A lysine set among aromatic side chains is the most distinctive feature of this site. It lies on a helix of the target, the Tryptophan repeat gene family protein, with a tyrosine next to it in sequence and a phenylalanine one helical turn away. The surface around it mixes positive charge, ring faces and many polar asparagines and glutamines.

Target sequence: MEMNKLIELGKWSEISIIENLSEEFMDKYQYQLDWGYICQAQNLSENFMRSHENKMVWNFISKYQNLTESFINDYQNKLNWDLISMYQNLSKINIEKFKHKLNWKLISQYQNMSESFKNKYENKINWKLFEKFNKNKK

The binder was a nanobody, which meets its target mainly through three variable loops, CDR1, CDR2 and CDR3. Residues were numbered sequentially along each chain.

Starting parent sequence: QVQLQESGGGLVQAGGSLRLSCAASGTTFGVVAMGWYRQAPGKEREFVATITRNGRTRYADSVKGRFTISRDNAKNTVYLQMNSLKPEDTAVYYCAVEGFLSLGFDYWGQGTQVTVSS

Backbone model:
């Protein structure tokens, strides 16, 4: 179904999951769009997320959006630290700054850790969980 | 009701390739995440790969560099290209999907057997 027809019919949940909606479009229709679906389906820039922070579903942002350290720092009290620990690329984050907020059991289960990361955080990593979920990479 | 149709499993020699596919039907909006898990005899089900609707991928360390996950959102179909197969990859492979407005995998396929002979 064409975009103009979906808009006429008011099918905003379907529109919200269309691939690669522009940020201009999402801003124009921000009061009609379904922001739960947007946060899961779209790639959102950090500037866009900052300018629409009251529309963000922060669990979905934590899980589905690629976040920089500066964004994580600025929104650390809104973000879900379990979901960050499971799904964000921790190589791009100053781990020392956030190590008390991170869930090391979830990191040990979900993250692909480099040898240097494993060596540096040996005492934080749950090695039993790591072995269980990351068997024999050889 | 979301229904999953897996295909592409079979018997292959070590070093060979297979391509799994899984089509999801019975959803109006499609699914937010799709993935593959596997279970070898006598072992727990383990994560293989996932892909989200916005294109983020994640792989188990044991398959990284050998397996590639992709999806066709128009067909609600996820694919797993498995290259450089090893006997250790022998398992039943399960398709899993996560619906919108959920945080976990809600629907699972019945599985397809992959057997890698030495």
């Amino acid at each position: 179904m064409e975009m103009n027809k979906l808009i006429e019919l008011g099918k905003w949940s379907e529109i919200s999951i269309i691939e690669n909606l522009s940020e201009e479009f999402m801003d124009k229709y921000q009061y009609q769009l379904d922001w739960g679906y947007i946060c899961q389906a779209q790639n959102l820039s950090e500037n866009f997320m900052r300018s629409h922070e009251n529309k963000m579903v922060w669990n979905f942002i934590s899980k589905y959006q690629n976040l920089t350290e500066s964004f994580i720092n600025d929104y650390q009290n809104k973000l879900n630290w379990d979901l960050i620990s499971m799904y964000q690329n921790l190589s791009k984050i100053n781990i020392e700054k956030f190590k008390h907020k991170l869930n090391w059991k979830l990191i040990s289960q979900y993250q692909n850790m480099s040898e240097s990361f494993k060596n540096k955080y040996e005492n934080k990593i749950n090695w039993k969980l790591f072995e269980k979920f990351n068997k024999n990479k050889k | 009701q979301v229904q999953l149709q897996e295909s592409g499993g079979g018997l292959v020699q070590a070093g060979g390739s297979l391509r799994l596919s899984c089509a999801a039907s019975g959803t109006t909006f499609g699914v937010v995440a799709m993935g593959w898990y596997r279970q070898a005899p006598g072992k727990e089900r383990e994560f293989v790969a996932t892909i989200t609707r916005n294109g983020r991928t994640r792989y188990a360390d044991s398959v990284k560099g050998r397996f590639t996950i992709s999806r066709d959102n128009a067909k609600n179909t996820v694919y797993l290209q498995m290259n450089s197969l090893k006997p250790e990859d022998t398992a039943v492979y399960y398709c899993a999907v996560e619906g919108f407005l959920s945080l976990g995998f809600d629907y699972w396929g019945q599985g397809t057997q992959v057997t890698v002979s030495s």

The lysine is target K63, and in the starting model binder E98 (CDR3) formed a salt bridge with it. Nearby, binder L101 and L103 (CDR3) covered target F60, while binder R53 and N54 (CDR2) hydrogen-bonded along the neighboring helix and loop. Every structure and outcome below was computed by prediction, not measured at the bench.

## Candidate 1: R58→K and L103→M

R58, in CDR2, hydrogen-bonded to the backbone of target Y110. L103, in CDR3, lay against target N59 and F60, and its backbone hydrogen-bonded to K63. In the R58→K, L103→M variant, predicted recognition of the target was about equal to that of the running best, so the parent sequence stayed unchanged. K58 kept the bond to Y110, and M103 kept F60 and the K63 bond while trading N59 for L83. Both swaps preserved character, charge in one case and greasiness in the other, which probably explains the small effect.

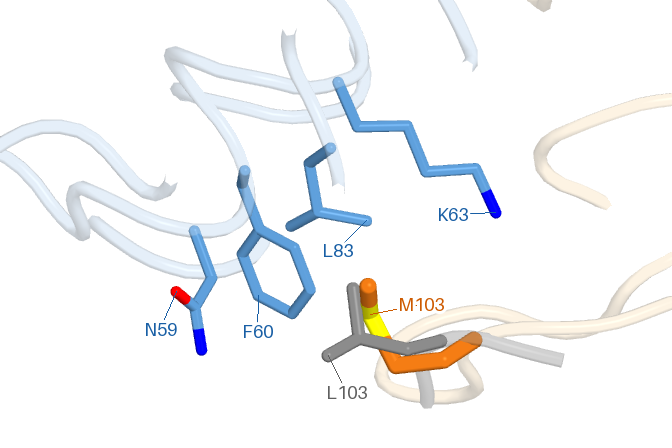
Close-up of L103→M near target N59, F60, K63 and L83, with the old side chain gray, the new one orange and the target's residues blue. Dashes in these pictures mark polar contacts in a single prediction; the text counts only contacts that most of the models share.

## Candidate 2: R58→W

This mutation replaced the same CDR2 arginine, with its bond to the backbone of target Y110, by a large aromatic residue. Flag on R58→W: possible affinity loss, by prediction. The parent sequence was kept. The model did not settle on a position for W58, so no new contact could be read with confidence. Tryptophan's bulk may have been hard to place among the neighbors it had in this sequence.

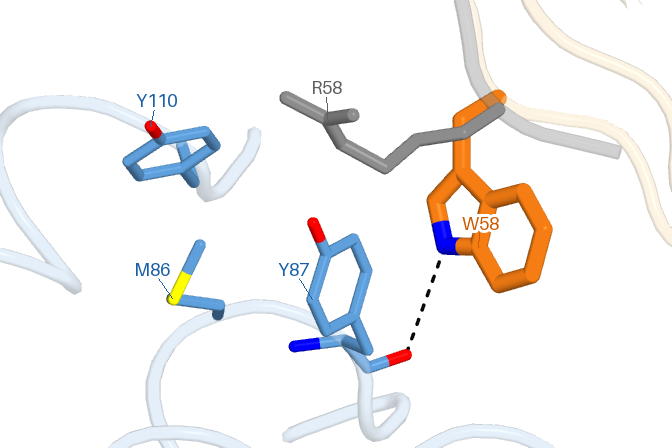
Close-up of R58→W near target M86, Y87 and Y110.

## Candidate 3: V32→I and R53→V

V32, in CDR1, sat against target Q40 and Y64. R53, in CDR2, lay on target I17 and hydrogen-bonded to its backbone. The V32→I, R53→V pair was expected to weaken binding, and neither mutation was carried forward. Both new side chains were left without a reliable placement. Valine cannot make a side-chain hydrogen bond as arginine did, a likely part of the loss, though the pair was never separated.

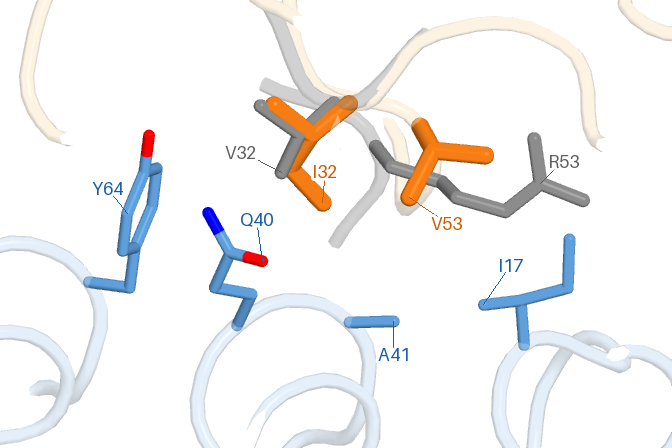
Close-up of V32→I and R53→V near target I17, Q40, A41 and Y64.

## Candidate 4: V32→Y and L101→I

V32 still touched target Q40 and Y64. L101, in CDR3, covered target G36, Y37 and F60, with a backbone hydrogen bond to Q40. In the V32→Y, L101→I variant, predicted recognition of the target was poorer than in the running best, and the parent sequence stood. Neither Y32 nor I101 took up a dependable position. Tyrosine is much larger than valine and may have crowded the CDR1 contact, but the isoleucine could equally have contributed.

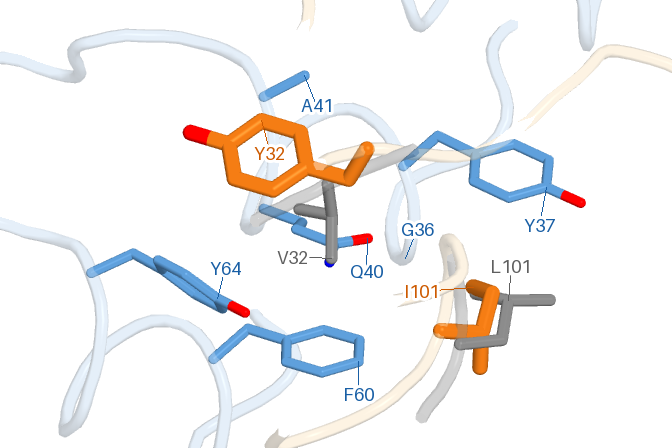
Close-up of V32→Y and L101→I near target G36, Y37, Q40, A41, F60 and Y64.

## Candidate 5: V32→L and L101→V

The same positions were changed again, V32 against target Q40 and Y64, and L101 against target G36, Y37 and F60. Flag on V32→L, L101→V: possible affinity loss, and a large one by prediction. The parent sequence was retained. The contacts of L32 and V101 could not be assigned. Valine is shorter than leucine and probably covered less of the greasy surface at 101, although the share of each mutation is unknown.

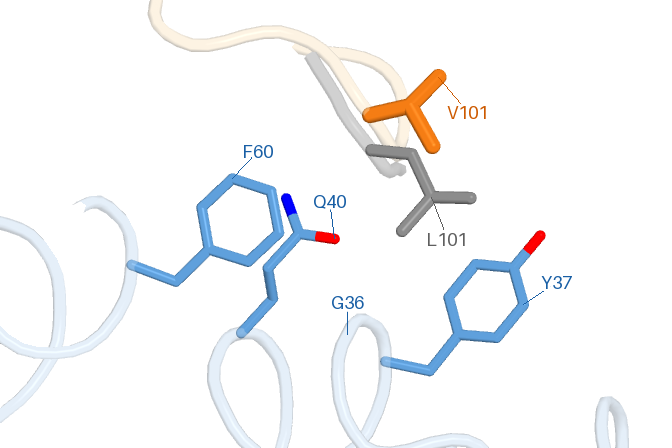
Close-up of L101→V near target G36, Y37, Q40 and F60.

## Candidate 6: T52→A and R58→W

T52, in CDR2, rested on target Y64, and R58 hydrogen-bonded to the backbone of target Y110. The T52→A, R58→W pair was expected to improve binding, and both mutations entered the parent sequence. A52 still met Y64. W58 now had a clear position, lying on target Y87 and hydrogen-bonding to its backbone, while the unchanged R56 gained a bond to the backbone of target Q65. The smaller alanine may have made room for the tryptophan, which had fared worse beside T52. Because T52→A was not tried alone, the gain belongs to the pair.

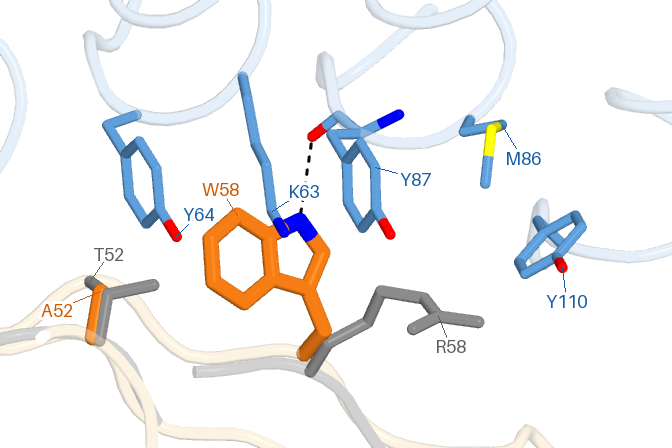
Close-up of T52→A and R58→W near target K63, Y64, M86, Y87 and Y110.

## Candidate 7: N54→P and E98→D

N54, in CDR2, lay against target A41, Q42 and N43 and hydrogen-bonded to N43 and to the backbone of Y64. E98, in CDR3, held its salt bridge with target K63 and a hydrogen bond to Y64. In the N54→P, E98→D variant, predicted recognition of the target was far poorer than in the running best, and neither mutation was kept. The model gave no trustworthy contacts for either new residue. Proline lacks asparagine's polar side chain, a plausible cause, while aspartate keeps the charge on a shorter arm; the two effects cannot be told apart.

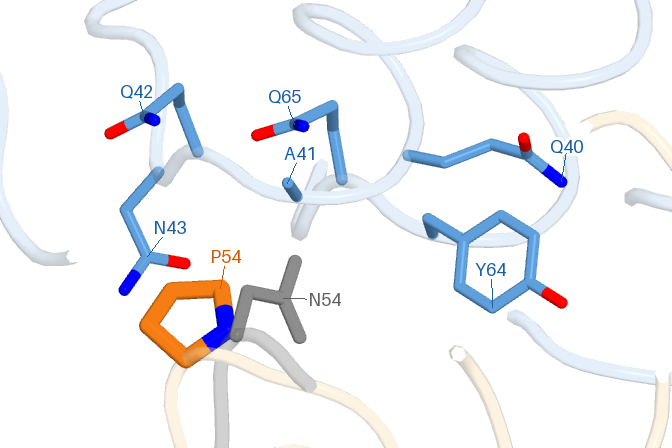
Close-up of N54→P, the variant laid onto the earlier design's pose, near target Q40, A41, Q42, N43, Y64 and Q65.

## Candidate 8: V32→H and R53→W

V32 touched target Q40 and Y64 as before. R53 hydrogen-bonded to the backbone of target I17 and lay on I17 and A41. Flag on V32→H, R53→W: possible affinity loss, again large by prediction. The parent sequence did not change. H32 and W53 both lacked a settled placement. Tryptophan has neither arginine's charge nor its long, flexible chain, which may have mattered, but histidine's polarity in place of valine is an equally open explanation.

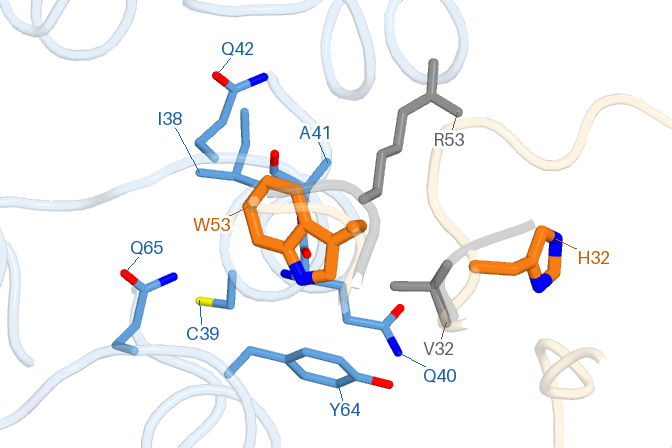
Close-up of V32→H and R53→W, the variant laid onto the earlier design's pose, near target I38, C39, Q40, A41, Q42, Y64 and Q65.

## Candidate 9: F29→V and L103→G

F29, in CDR1, covered target S13, E14, I17 and Y37. L103 lay on target N59, F60 and L83, with its backbone bonded to K63. The F29→V, L103→G pair was expected to weaken binding severely, and the parent sequence was left alone. No contact of V29 or G103 could be trusted. Valine has no ring and glycine has no side chain, so greasy coverage was probably lost at both ends of the site, in unknown proportion.

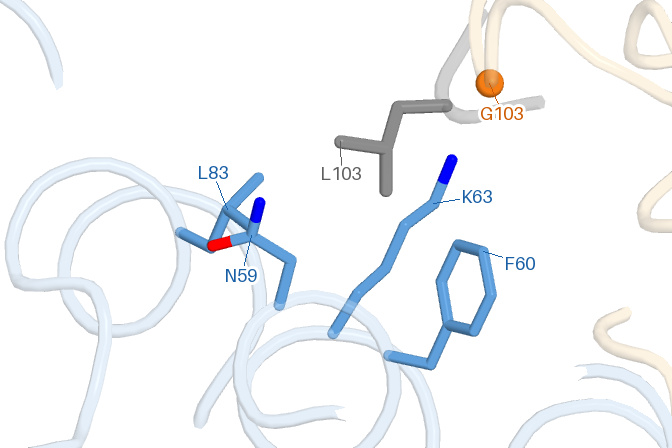
Close-up of L103→G, the variant laid onto the earlier design's pose, near target N59, F60, K63 and L83.

## Candidate 10: W58→M

W58, in CDR2, lay on target Y87 and hydrogen-bonded to its backbone. In the W58→M variant, predicted recognition of the target was poorer than in the running best, so W58 remained in the parent sequence. M58 still touched Y87 but lost the hydrogen bond, and binder R56 no longer lay against target N66. Methionine is greasy but has neither an aromatic ring nor a hydrogen-bonding N–H, the likely reason it fell short.

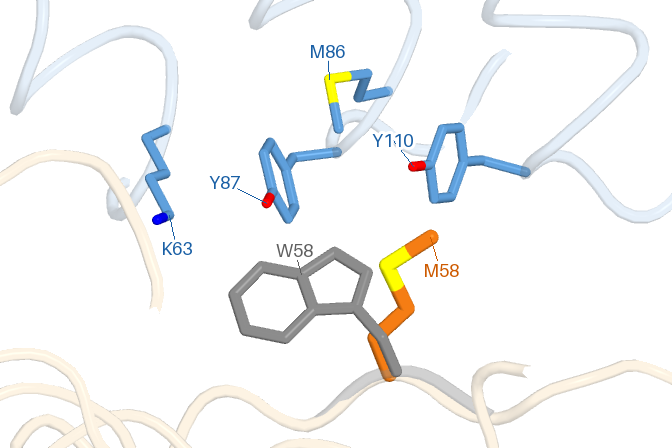
Close-up of W58→M near target K63, M86, Y87 and Y110.

## Candidate 11: G55→H and Y59→E

G55, in CDR2, had no steady contact with the target. Y59, also in CDR2, used its backbone to hydrogen-bond to target N112. Flag on G55→H, Y59→E: possible affinity gain, by prediction. Both mutations joined the parent sequence. H55 formed a hydrogen bond to target E19, and E59 kept the backbone bond to N112. A polar histidine suits an acidic partner, which may account for some of the gain, but Y59→E was not tested separately and could have helped too.

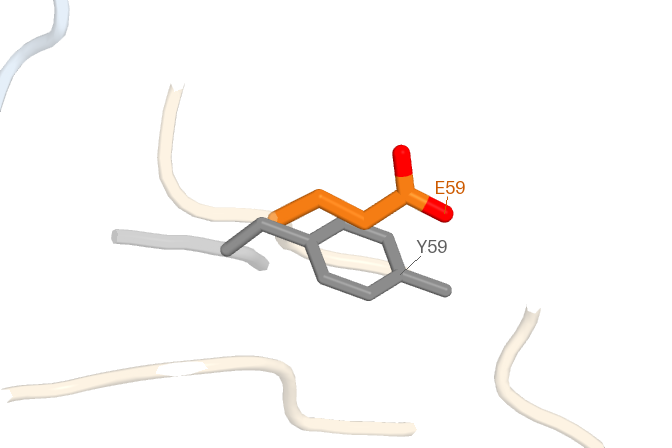
Close-up of Y59→E, with no target residue close enough to be drawn.

## Candidate 12: N54→S

N54 hydrogen-bonded to target N43 and to the backbones of target Q42 and Y64, and lay against Q42 and N43. The N54→S mutation was expected to weaken binding, and N54 was kept. S54 made only marginal contact with target A41. Elsewhere, binder R56 lost its bond to the backbone of K63, W58 drew off Y87, and E59 lost its bond to N112. Serine is polar but shorter than asparagine and probably could not span the same group of partners.

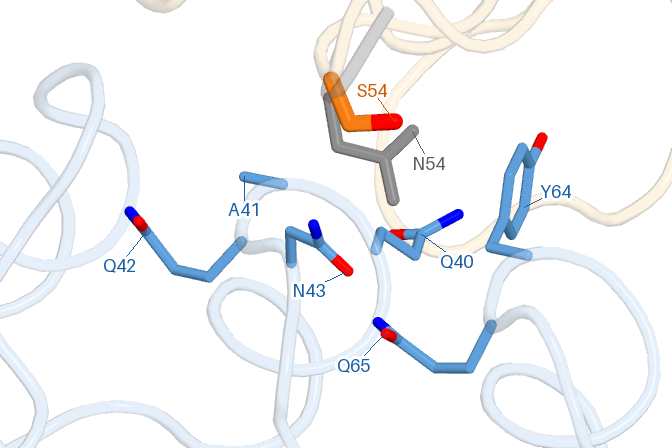
Close-up of N54→S near target Q40, A41, Q42, N43, Y64 and Q65.

## Candidate 13: G99→L

G99, in CDR3, came only just within reach of target Q40. In the G99→L variant, predicted recognition of the target was improved over the running best, and L99 entered the parent sequence. L99 had the same marginal touch on Q40, while binder W58 gained contact with target Y64. The contacts at position 99 do not explain the result.

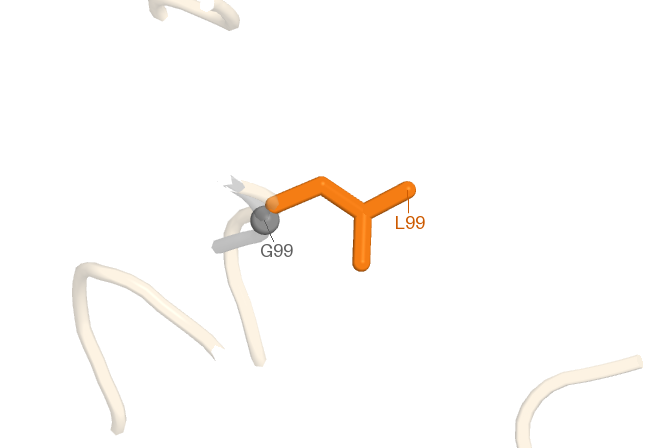
Close-up of G99→L, with no target residue close enough to be drawn.

## Candidate 14: A52→M and R53→F

A52 rested on target Y64. R53 lay on target I17 and A41 and hydrogen-bonded to the backbone of I17. Flag on A52→M, R53→F: possible affinity loss, large by prediction. The parent sequence was unchanged. M52 still met Y64, and F53 covered I17, A41 and E19, but the hydrogen bond to I17 was gone and neighboring N54 lost part of its hold on target Q42 and N43. Phenylalanine cannot hydrogen-bond through its side chain, a probable factor, though the larger M52 may have contributed.

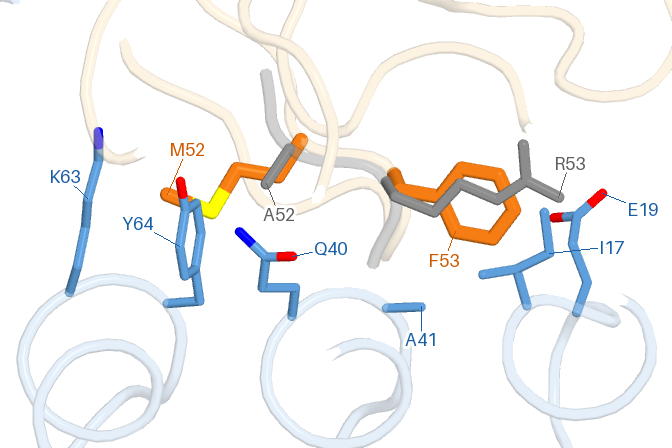
Close-up of A52→M and R53→F near target I17, E19, Q40, A41, K63 and Y64.

## Candidate 15: A33→P and R53→S

A33, in CDR1, grazed target Y64, and R53 kept its contacts with target I17 and A41. The A33→P, R53→S pair was expected to weaken binding by a wide margin, and both original residues stayed. Neither P33 nor S53 could be placed reliably. Serine is too short to replace arginine's reach, and proline may have stiffened the CDR1 backbone; the pair does not show which mattered more.

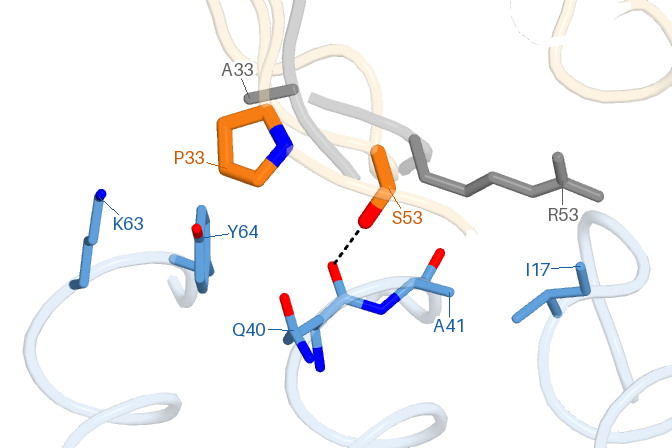
Close-up of A33→P and R53→S near target I17, Q40, A41, K63 and Y64.

## Candidate 16: L101→Y

L101 covered target G36, Y37 and F60, with a backbone hydrogen bond to Q40. In the L101→Y variant, predicted recognition of the target was improved over the running best, and Y101 was carried forward. It kept all those contacts and added hydrogen bonds to target D34 and the backbone of Y37. Some contacts of binder R56, W58 and F100 disappeared. Tyrosine combines a ring with a polar hydroxyl, which probably suits a patch that is greasy beside an acidic residue.

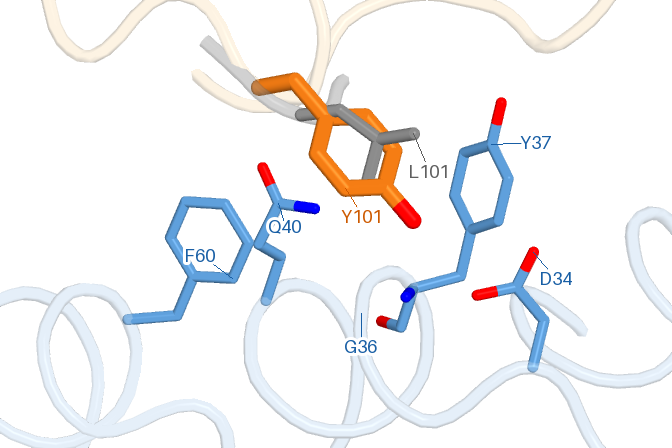
Close-up of L101→Y near target D34, G36, Y37, Q40 and F60.

## Candidate 17: Y101→T

Y101 hydrogen-bonded to target D34 and the backbone of Y37, covered G36, Y37 and F60, and bonded to Q40 through its own backbone. Flag on Y101→T: possible affinity loss, by prediction. Y101 stayed in the parent sequence. T101 had only a slight touch on Y37, although binder D61 gained a backbone hydrogen bond to target N112. Threonine keeps a hydroxyl but lacks the ring and the length, the likely cause.

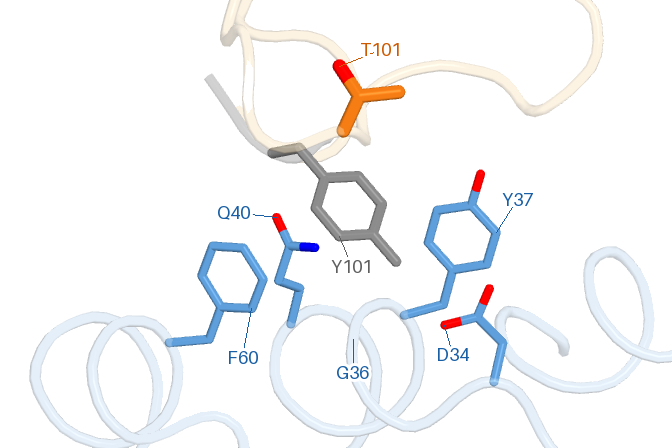
Close-up of Y101→T near target D34, G36, Y37, Q40 and F60.

## Candidate 18: Y101→G and L103→P

Y101 had the same contacts with target D34, G36, Y37, Q40 and F60, and L103 lay on target F60. The Y101→G, L103→P pair was expected to weaken binding, and neither mutation was adopted. G101 and P103 both lacked lasting contact with the target. Glycine offers no side chain to cover the greasy surface, a likely contributor, but the proline's share was not isolated.

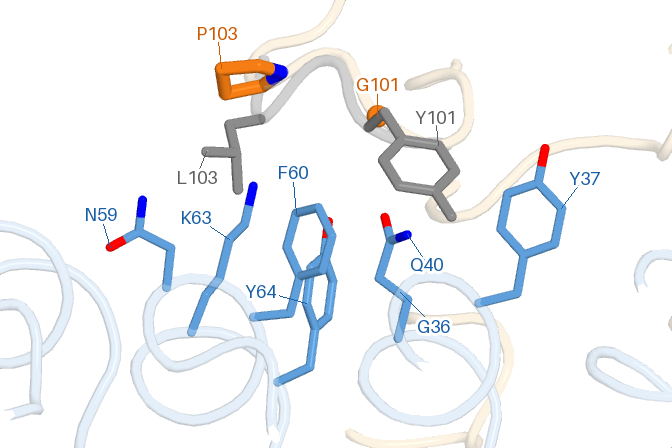
Close-up of Y101→G and L103→P near target G36, Y37, Q40, N59, F60, K63 and Y64.

## The final parent sequence

The best design carried T52→A, G55→H, R58→W, Y59→E, G99→L and L101→Y, and was predicted to bind far better than the start.

Final parent sequence: QVQLQESGGGLVQAGGSLRLSCAASGTTFGVVAMGWYRQAPGKEREFVATIARNHRTWEADSVKGRFTISRDNAKNTVYLQMNSLKPEDTAVYYCAVELFYSLGFDYWGQGTQVTVSS

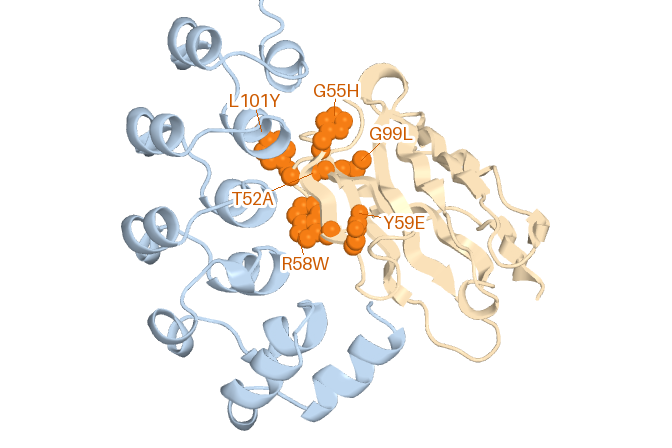
The whole final complex, with the target pale blue, the binder pale orange and the side chains that differ from the start shown as orange spheres.

## What this target wants from a binder

The predictions favor a binder that covers the greasy and aromatic surface while keeping polar groups where the helices and loops offer partners. The clearest lesson is at 101. Tyrosine, which reaches target D34 as well as Y37 and F60, was preferred to leucine, and threonine was worse; isoleucine, valine and glycine also did poorly, but only in pairs.

At 58, the predictions favor tryptophan against target Y87 when alanine is at 52. Methionine was weaker there, and tryptophan beside T52 was worse than the original arginine. At 54, they favor asparagine, whose side chain serves target Q42, N43 and Y64; serine alone was a loss.

Other advice is less certain. Every replacement of R53 did badly, but always with a partner mutation, so keeping a long, charged side chain there is the cautious choice. The same holds for the modest, greasy V32. F29 and E98, the latter facing K63, were each changed only once, also in pairs. L103 seems to need a greasy side chain: methionine was tolerated alongside R58→K, while glycine and proline appeared in losing pairs. H55 and E59 are favored together, and L99 is favored for reasons the contacts do not show.

What to avoid, on these predictions, is trimming the side chains that cover Y37 and F60, trading the polar reach of N54 for something shorter, and adding bulk without checking its neighbors.